Q: The target is an SCP-2 sterol transfer family protein from Actinocatenispora, possibly a single domain of it, and the binder is a nanobody.

Target sequence: MATVEECRQALDTLSERMVAHAAELSSTVNLDRRMVLRLRDLGVAFRGRMNDGAITEIEPGDDPKARIQIELTSDDLVAMVDGQLDFARSWAAGRVSVKANVLDLLKLRKLL

Starting nanobody: EVQLVESGGGLVQAGGSLRLSCVASGITISNDSVAWYRQPPGNERDWVATIYEESTYYADSVKGRFTVSRDNAKNTLYLQMNSLEPEDTATYYCWDSDNRIWGQGTLVTVSS

Folding the sequences together gives this model.
């Protein structure tokens, strides 16, 4: 298991990368949603905002009403940010759970 | 010496209550991510509840029945367990994520 602080740092790194490369993203997506990421092995959550291809406003806490809900393990989160685990393949394999309505799922697929 | 020591386990009838304690020594847990895990007989250790940055998190199987709390003055993590079921039978461990340390565990047996 990774630590909560390692996961917080991994999320901050991901957010910085997405903000820095927002203009380079190839999809035009009008997706502005609250989101939550749950680490099922550590039992903590981080909430934030998915807006135009960037994840921002990351803070600790659950958000059960978030329209985008992602669940994975702490080690998988760190591995993804380190480039050792592919998010899209992990989602397709059921290793990462993503809950959203159908239209939002299609938009998320375009961002990947 | 750094250690976490659980106590409060025992035999209880279904529908009963128990309160577990985890006393930390050699470290201060007041700002740490601290959690309860349980290991049912013959099974893997499962996450139960976490307290982190004054937020509490619960596994679905214990929501509404268990309450995690922390007393910073006593350097102690608690688990209040109500409406106990036989499926709650396990050895309960406390975990400090920041220091990566486990307690030795306390056995809870719920009889029907």
């Amino acid at each position: 298991m990774a630590t909560v602080e390692e996961c917080r740092q991994a999320l901050d790194t991901l957010s910085e990368r997405m903000v820095a490369h927002a203009a380079e993203l190839s999809s035009t997506v009008n997706l502005d949603r609250r989101m939550v990421l749950r680490l099922r092995d550590l039992g903590v959550a981080f909430r934030g905002r998915m807006n135009d291809g960037a994840i921002t406003e990351i803070e600790p806490g659950d958000d059960p009403k978030a329209r985008i809900q992602i669940e994975l393990t702490s080690d998988d989160l760190v591995a993804m940010v380190d480039g050792q685990l592919d998010f899209a393949r992990s989602w397709a394999a059921g290793r990462v759970s993503v809950k959203a309505n159908v239209l939002d799922l299609l938009k998320l697929r375009k961002l990947l | 010496e750094v250690q976490l020591v659980e106590s409060g386990g025992g035999l209880v009838q279904a529908g009963g209550s128990l309160r577990l304690s985890c006393v930390a020594s050699g470290i201060t847990i007041s700002n740490d991510s601290v959690a309860w895990y349980r290991q049912p007989p013959g099974n893997e250790r499962d996450w139960v509840a976490t307290i982190y940055e004054e937020s509490t998190y619960y596994a679905d199987s214990v929501k509404g029945r268990f309450t995690v709390s922390r007393d910073n003055a006593k350097n102690t993590l608690y688990l209040q367990m109500n409406s106990l079921e036989p499926e709650d039978t396990a050895t309960y461990y406390c975990w400090d994520s920041d220091n990566r340390i486990w307690g030795q565990g306390t056995l809870v047996t719920v009889s029907s």

Where do they meet?

A: The nanobody covers the target's N-terminus, from Met1 into the first helix, along with the loop and strand from Asp41 to Ala45 and the loop around Pro60. All three CDRs contribute, as do the nanobody's framework residues Tyr37 and Trp47. Numbering runs sequentially along each chain, not by an antibody scheme. Every structure and outcome here is a computed prediction, judged at the interface, rather than a measurement.

Q: The starting design is the incumbent, the best so far. What does Tyr57Trp in its CDR2 do?

A: It is expected to reduce affinity. Tyr57 lies against the target's Gly43, Val44, Ala45 and Gly61, and hydrogen bonds to the Gly61 backbone. With tryptophan, the model finds no reliable binding position. The larger ring, which lacks the hydroxyl, may not settle into these particular surroundings.

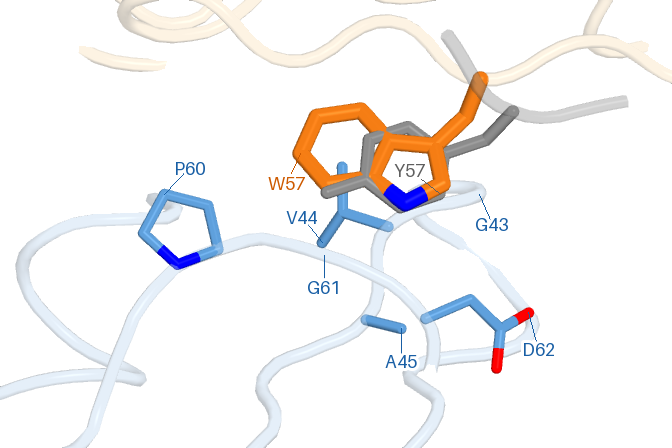
Tyr57Trp beside target Gly43 to Ala45 and Pro60 to Asp62, with the old side chain gray, the new one orange and target residues blue. Each close-up shows one of several predicted models, with close polar atoms joined by dashes; the description keeps to bonds found in a majority of the models.

Q: How does Tyr52Val, also in CDR2, fare?

A: This mutation is predicted to be damaging. Tyr52 rests on the target's Val4, Val44 and Pro60 and forms a hydrogen bond with Arg8. The variant cannot be placed with confidence, perhaps because valine is too short to span that hydrophobic patch and has no polar tip.

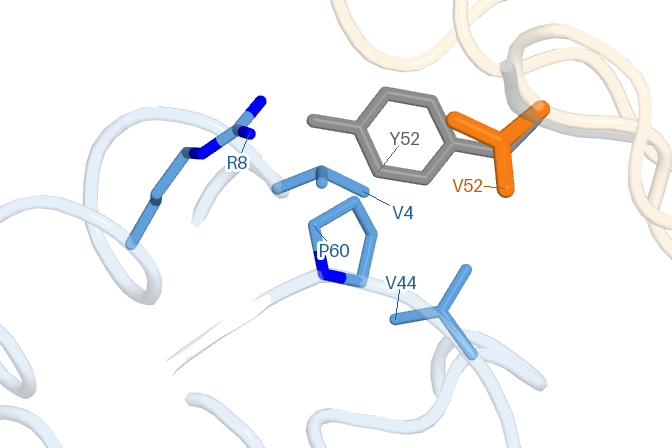
Tyr52Val overlaid on the incumbent's pose, with target Val4, Arg8, Val44 and Pro60.

Q: And Tyr57His?

A: The modelled interface deteriorates, and no dependable arrangement emerges. Histidine keeps a flat ring, but a smaller, more polar one, which may cover the target's Gly43 to Ala45 strand less well.

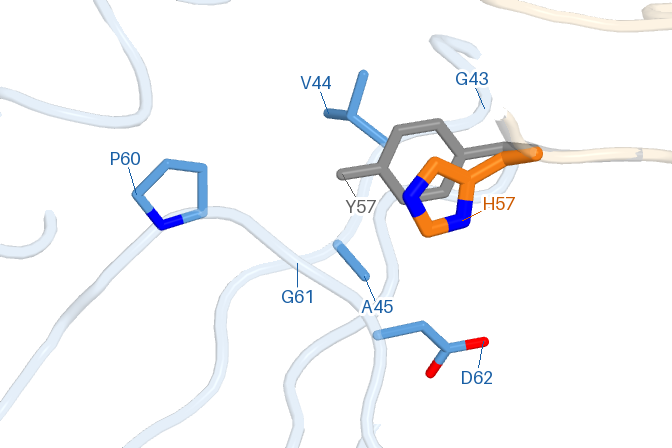
Tyr57His overlaid on the incumbent's pose, near target Gly43 to Ala45 and Gly61.

Q: What about Val34Leu in CDR1?

A: That variant is less likely to bind, by the model. Val34 has no consistent contact with the target, yet leucine leaves the docking uncertain. Contacts don't explain this, though a larger side chain might disturb the nanobody's own packing.

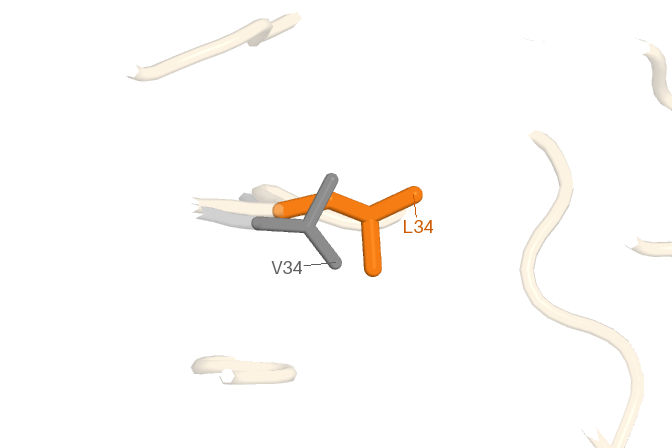
Val34Leu, with no target residue close enough to draw.

Q: What happens with Arg100Lys in CDR3?

A: It is predicted to be tolerated, with no clear gain, so the incumbent stays. Arg100 leans on the target's Thr3 and forms a salt bridge with Glu6. Lysine keeps the Thr3 contact but loses the bridge, suggesting that this charge pair contributes little here.

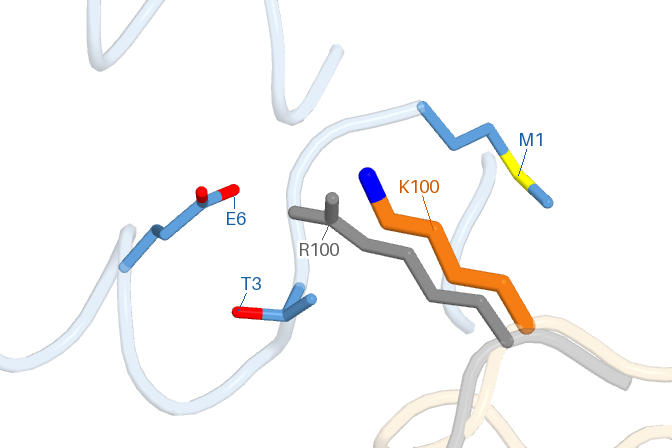
Arg100Lys with target Met1, Thr3 and Glu6.

Q: How does Tyr57Lys compare?

A: Lysine here is predicted to be harmful. Tyrosine's contacts with the target's strand and Gly61 give way to an unresolved binding position. A flexible, charged chain is probably a poor substitute for a ring lying over such small residues.

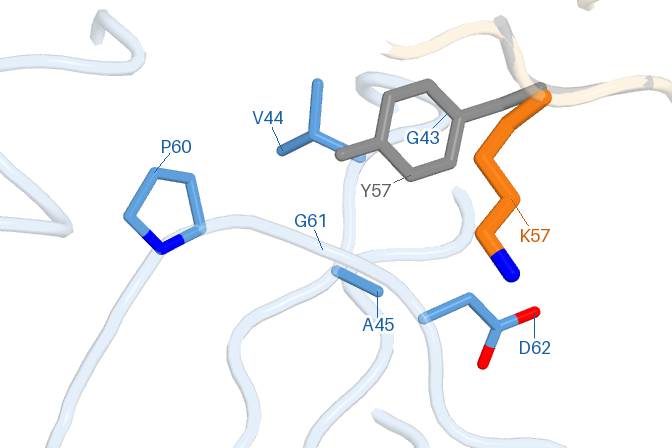
Tyr57Lys overlaid on the incumbent's pose, near target Gly43 to Ala45 and Asp62.

Q: What does Tyr52Phe do?

A: It is expected to reduce affinity. Phenylalanine keeps the ring but removes the hydroxyl able to hydrogen bond with the target's Arg8, and the model no longer settles on a complex. The polar tip seems to matter in this design, although that particular bond need not be the reason.

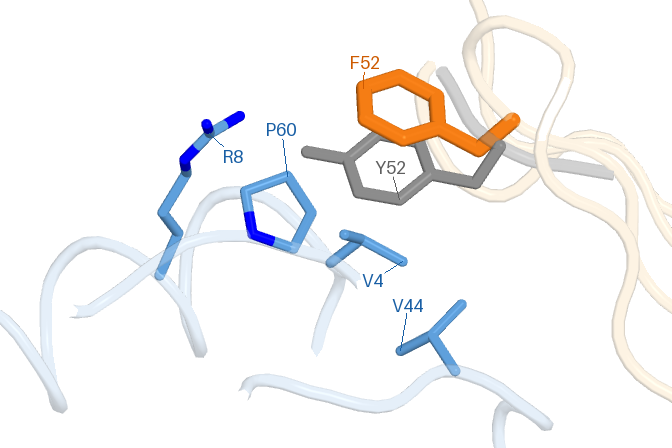
Tyr52Phe overlaid on the incumbent's pose, with target Val4, Arg8, Val44 and Pro60.

Q: And its neighbor in CDR2, with Glu53Tyr?

A: The modelled interface deteriorates. Glu53 forms a salt bridge with the target's Arg8 and touches Pro60, whereas the tyrosine variant has no trustworthy placement. A rigid ring may fit badly here, and its effect cannot be separated from the loss of charge.

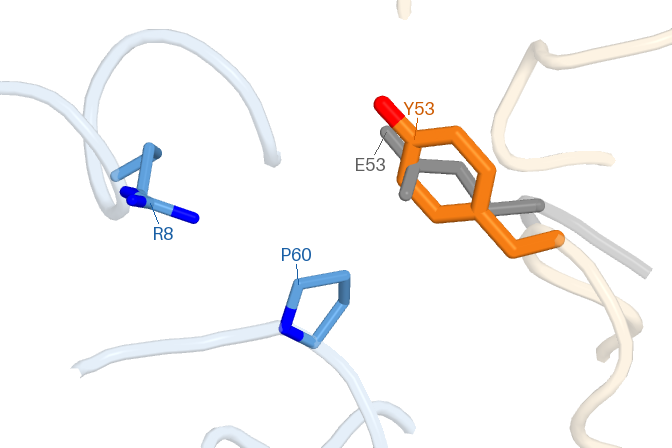
Glu53Tyr with target Arg8 and Pro60.

Q: What if Ser33Gly, Tyr57Arg and Ser97Asp come together?

A: The combination is predicted to be damaging. In the incumbent, Ser33 of CDR1 touches the target's Val4, Ser97 of CDR3 hydrogen bonds to the Val4 backbone, and Tyr57 covers the strand. With all three replaced, no convincing complex forms, and no single mutation can be blamed.

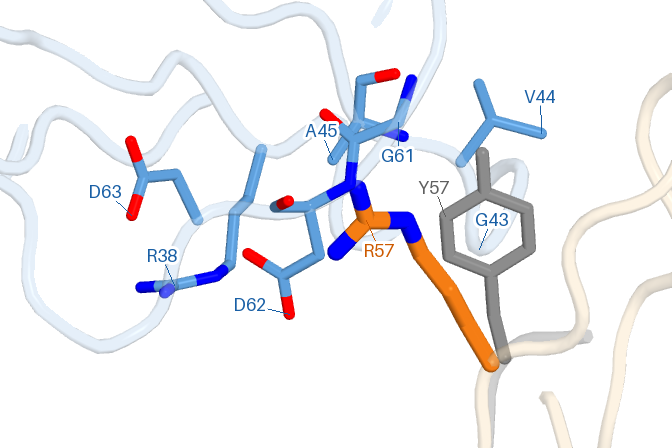
Tyr57Arg overlaid on the incumbent's pose, with target Arg38, Gly43 to Ala45 and Gly61 to Asp63.

Q: And Ser33Val with Tyr52Arg and Ser97Gly?

A: By the model, this variant is less likely to bind. All three original residues contact the target's Val4, so that side of the interface changes all at once, and the docking becomes uncertain. Arginine might also be repelled by the target's Arg8, but the causes cannot be separated.

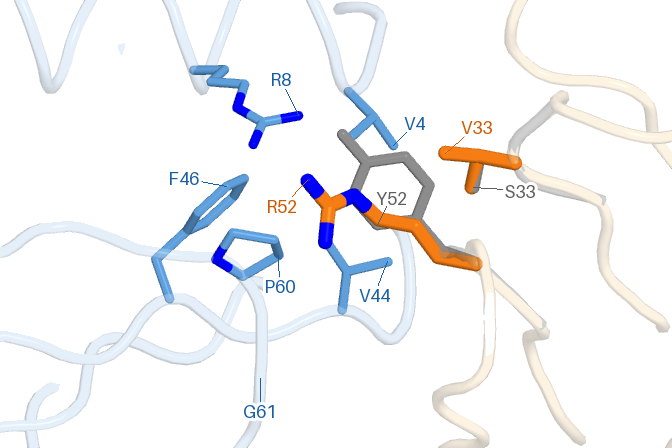
Tyr52Arg and Ser33Val overlaid on the incumbent's pose, with target Val4, Arg8, Val44 and Pro60.

Q: What comes of Tyr52Asp?

A: It is predicted to be harmful, with no reliable placement. Aspartate could in principle pair with the target's Arg8, but it is short and charged, and probably cannot replace a ring against Val4, Val44 and Pro60.

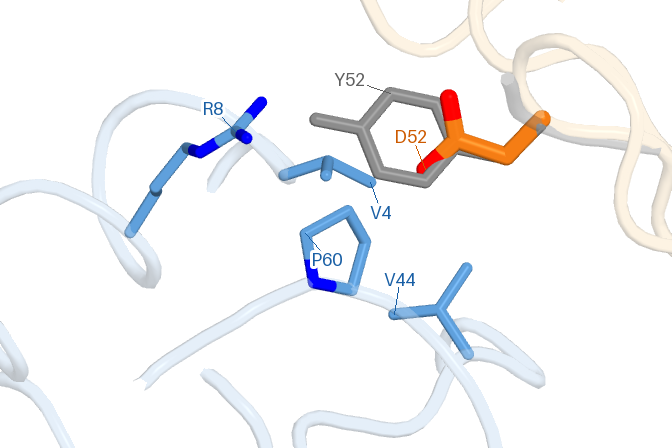
Tyr52Asp overlaid on the incumbent's pose, with target Val4, Arg8, Val44 and Pro60.

Q: What about Asp32Asn in CDR1?

A: This mutation is expected to enhance affinity, and the variant becomes the incumbent. Neither residue makes a lasting contact with the target, so contacts don't account for the gain. Removing a negative charge might help the loop's shape or the approach to a site with several acidic residues.

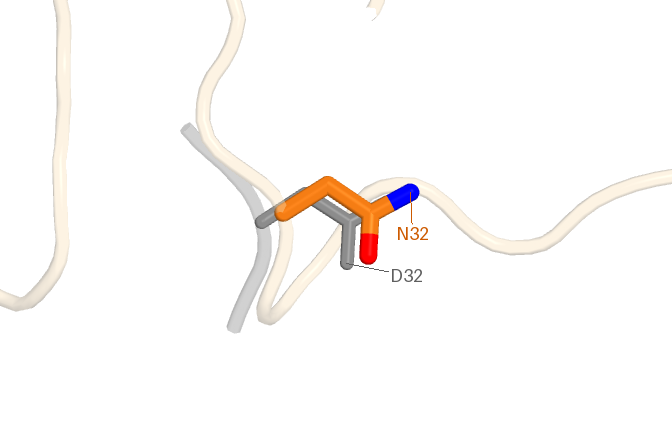
Asp32Asn, with no target residue near enough to show.

Q: With Asn32 in place, how does Tyr57Trp fare?

A: It is predicted to be severely damaging. Tyr57 now rests on the target's Gly43, Val44 and Ala45 without its earlier bond to Gly61, and tryptophan again leaves the complex unresolved. Asn32 alone evidently does not accommodate the larger ring.

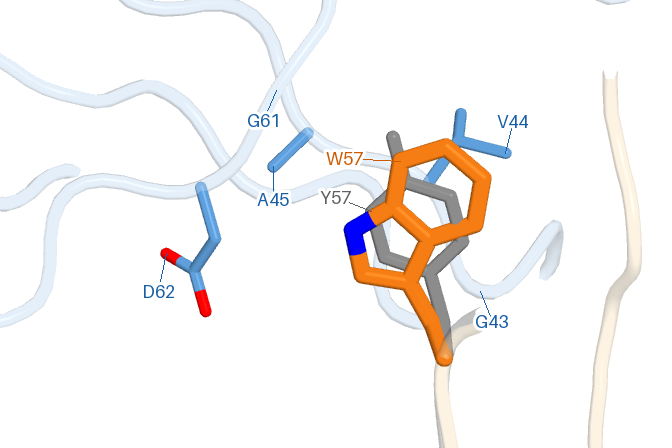
Tyr57Trp overlaid on the incumbent's pose, with target Gly43 to Ala45, Gly61 and Asp62.

Q: And Ser33Trp?

A: The modelled interface deteriorates sharply. Serine sits directly against the target's Val4, while the tryptophan variant finds no credible position. There is probably too little room for a double ring.

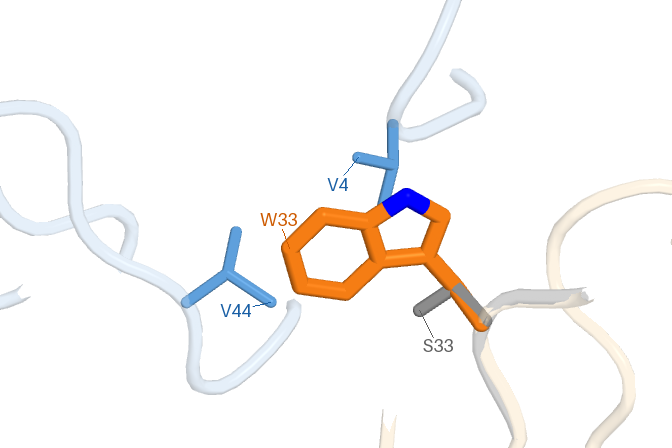
Ser33Trp overlaid on the incumbent's pose, with target Val4 and Val44.

Q: What does Ser33Asn do?

A: This variant is far less likely to bind, by the model, and it too lacks a dependable placement. Even a modest increase in size may be too much beside the target's Val4, and a polar amide is a poor partner for valine.

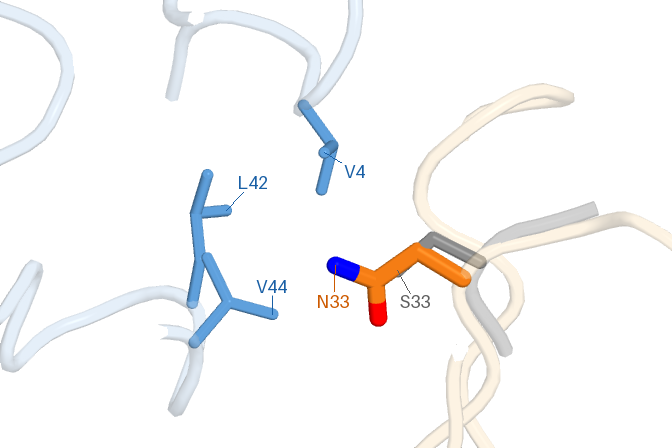
Ser33Asn with target Val4, Leu42 and Val44.

Q: How about Ser97Asn?

A: It is predicted to be highly advantageous, and this variant takes over as the incumbent. Serine hydrogen bonds to the backbone of the target's Val4. Asparagine keeps that bond, adds one to the Ala2 backbone and nestles against Thr3. Its amide can both donate and accept hydrogen bonds, which probably suits the exposed backbone at the start of the helix.

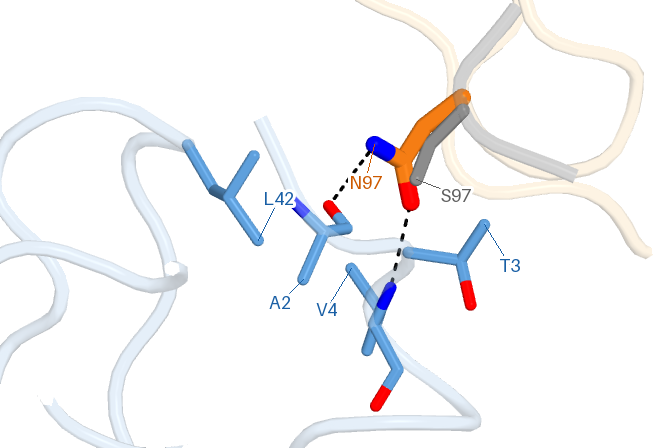
Ser97Asn with target Ala2, Thr3, Val4 and Leu42.

Q: With Asn32 and Asn97 carried forward, what does Tyr57Ile do?

A: Isoleucine is expected to reduce affinity. It keeps tyrosine's contacts with the target's Gly43, Val44 and Ala45 and also touches Asp62, so touching more residues is not enough. A branched side chain may lie less snugly on the strand than a flat ring, and it offers Asp62 no hydrogen bond.

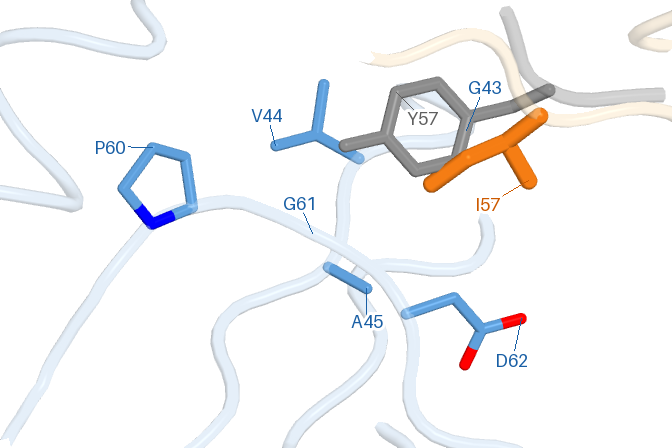
Tyr57Ile with target Gly43 to Ala45 and Pro60 to Asp62.

Q: What happens with Ser33Ala, Glu53Arg and Tyr57Trp together?

A: The modelled interface improves, making this variant the incumbent. Ala33 keeps the contact with the target's Val4. Arg53 gives up the salt bridge to Arg8 and only grazes Pro60. Trp57 covers Gly43 to Ala45, extends onto Pro60 and Gly61, and hydrogen bonds to Asp62.

Elsewhere, the nanobody's Asn97 gains a contact with Leu42, its Thr50 loses a bond to the Gly43 backbone, and its Tyr52 loses both the Arg8 bond and the Val44 contact. This suggests a small shift that accommodates tryptophan, which is unfavorable both times it comes alone. The gain belongs to the combination, since no variant isolates a mutation in this setting.

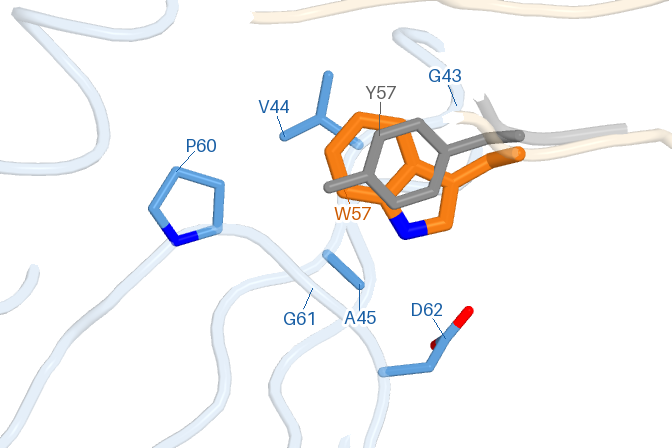
Tyr57Trp with target Gly43 to Ala45 and Pro60 to Asp62.

Q: Which design is best overall?

A: That last variant, carrying Asp32Asn, Ser33Ala, Glu53Arg, Tyr57Trp and Ser97Asn. It has a confidently modelled interface and is far more likely to bind, by the model, than the starting design.

Final nanobody: EVQLVESGGGLVQAGGSLRLSCVASGITISNNAVAWYRQPPGNERDWVATIYRESTWYADSVKGRFTVSRDNAKNTLYLQMNSLEPEDTATYYCWDNDNRIWGQGTLVTVSS

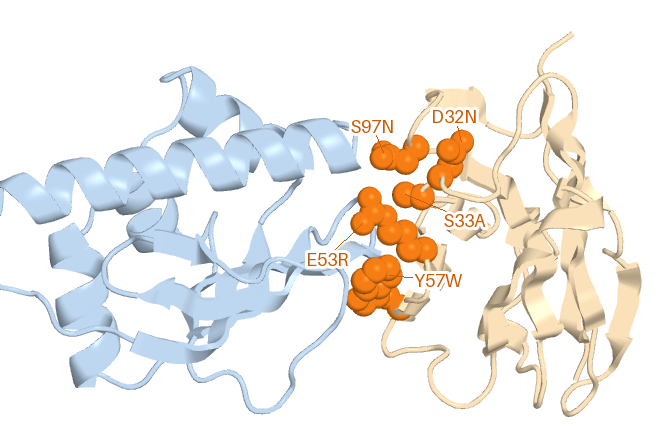
The whole final complex, with the target pale blue, the nanobody pale orange and side chains that differ from the start as orange spheres.

Q: What does this target want from a binder?

A: The predictions favor a nanobody that grips exposed backbone and covers small hydrophobic residues. Asparagine at 97 gives the largest single-mutation gain, bonding to the backbone of the target's Ala2 and Val4. Position 33 suits a small residue against Val4, either serine or, in the final combination, alanine. Position 52 favors tyrosine over Val4 and Pro60. Position 57 favors a large aromatic ring on the Gly43 to Ala45 strand: tyrosine, or tryptophan when accompanied by Ala33 and Arg53. Asparagine is preferred to aspartate at 32, despite making no steady contact.

Other nanobody residues complete the interface, though no variant tests them. Tyr37 and Thr50 bond to the backbone of the target's Asp41 and Leu42, respectively, Trp47 lies on Gly43, and Tyr37, Trp95 and Trp102 gather around Met1. The salt bridges to the target's Glu6 and Arg8 appear dispensable in some settings.

The predictions argue against tryptophan or asparagine at 33, leucine at 34, valine, phenylalanine or aspartate at 52, tyrosine at 53, and histidine, lysine, isoleucine or an unaccompanied tryptophan at 57.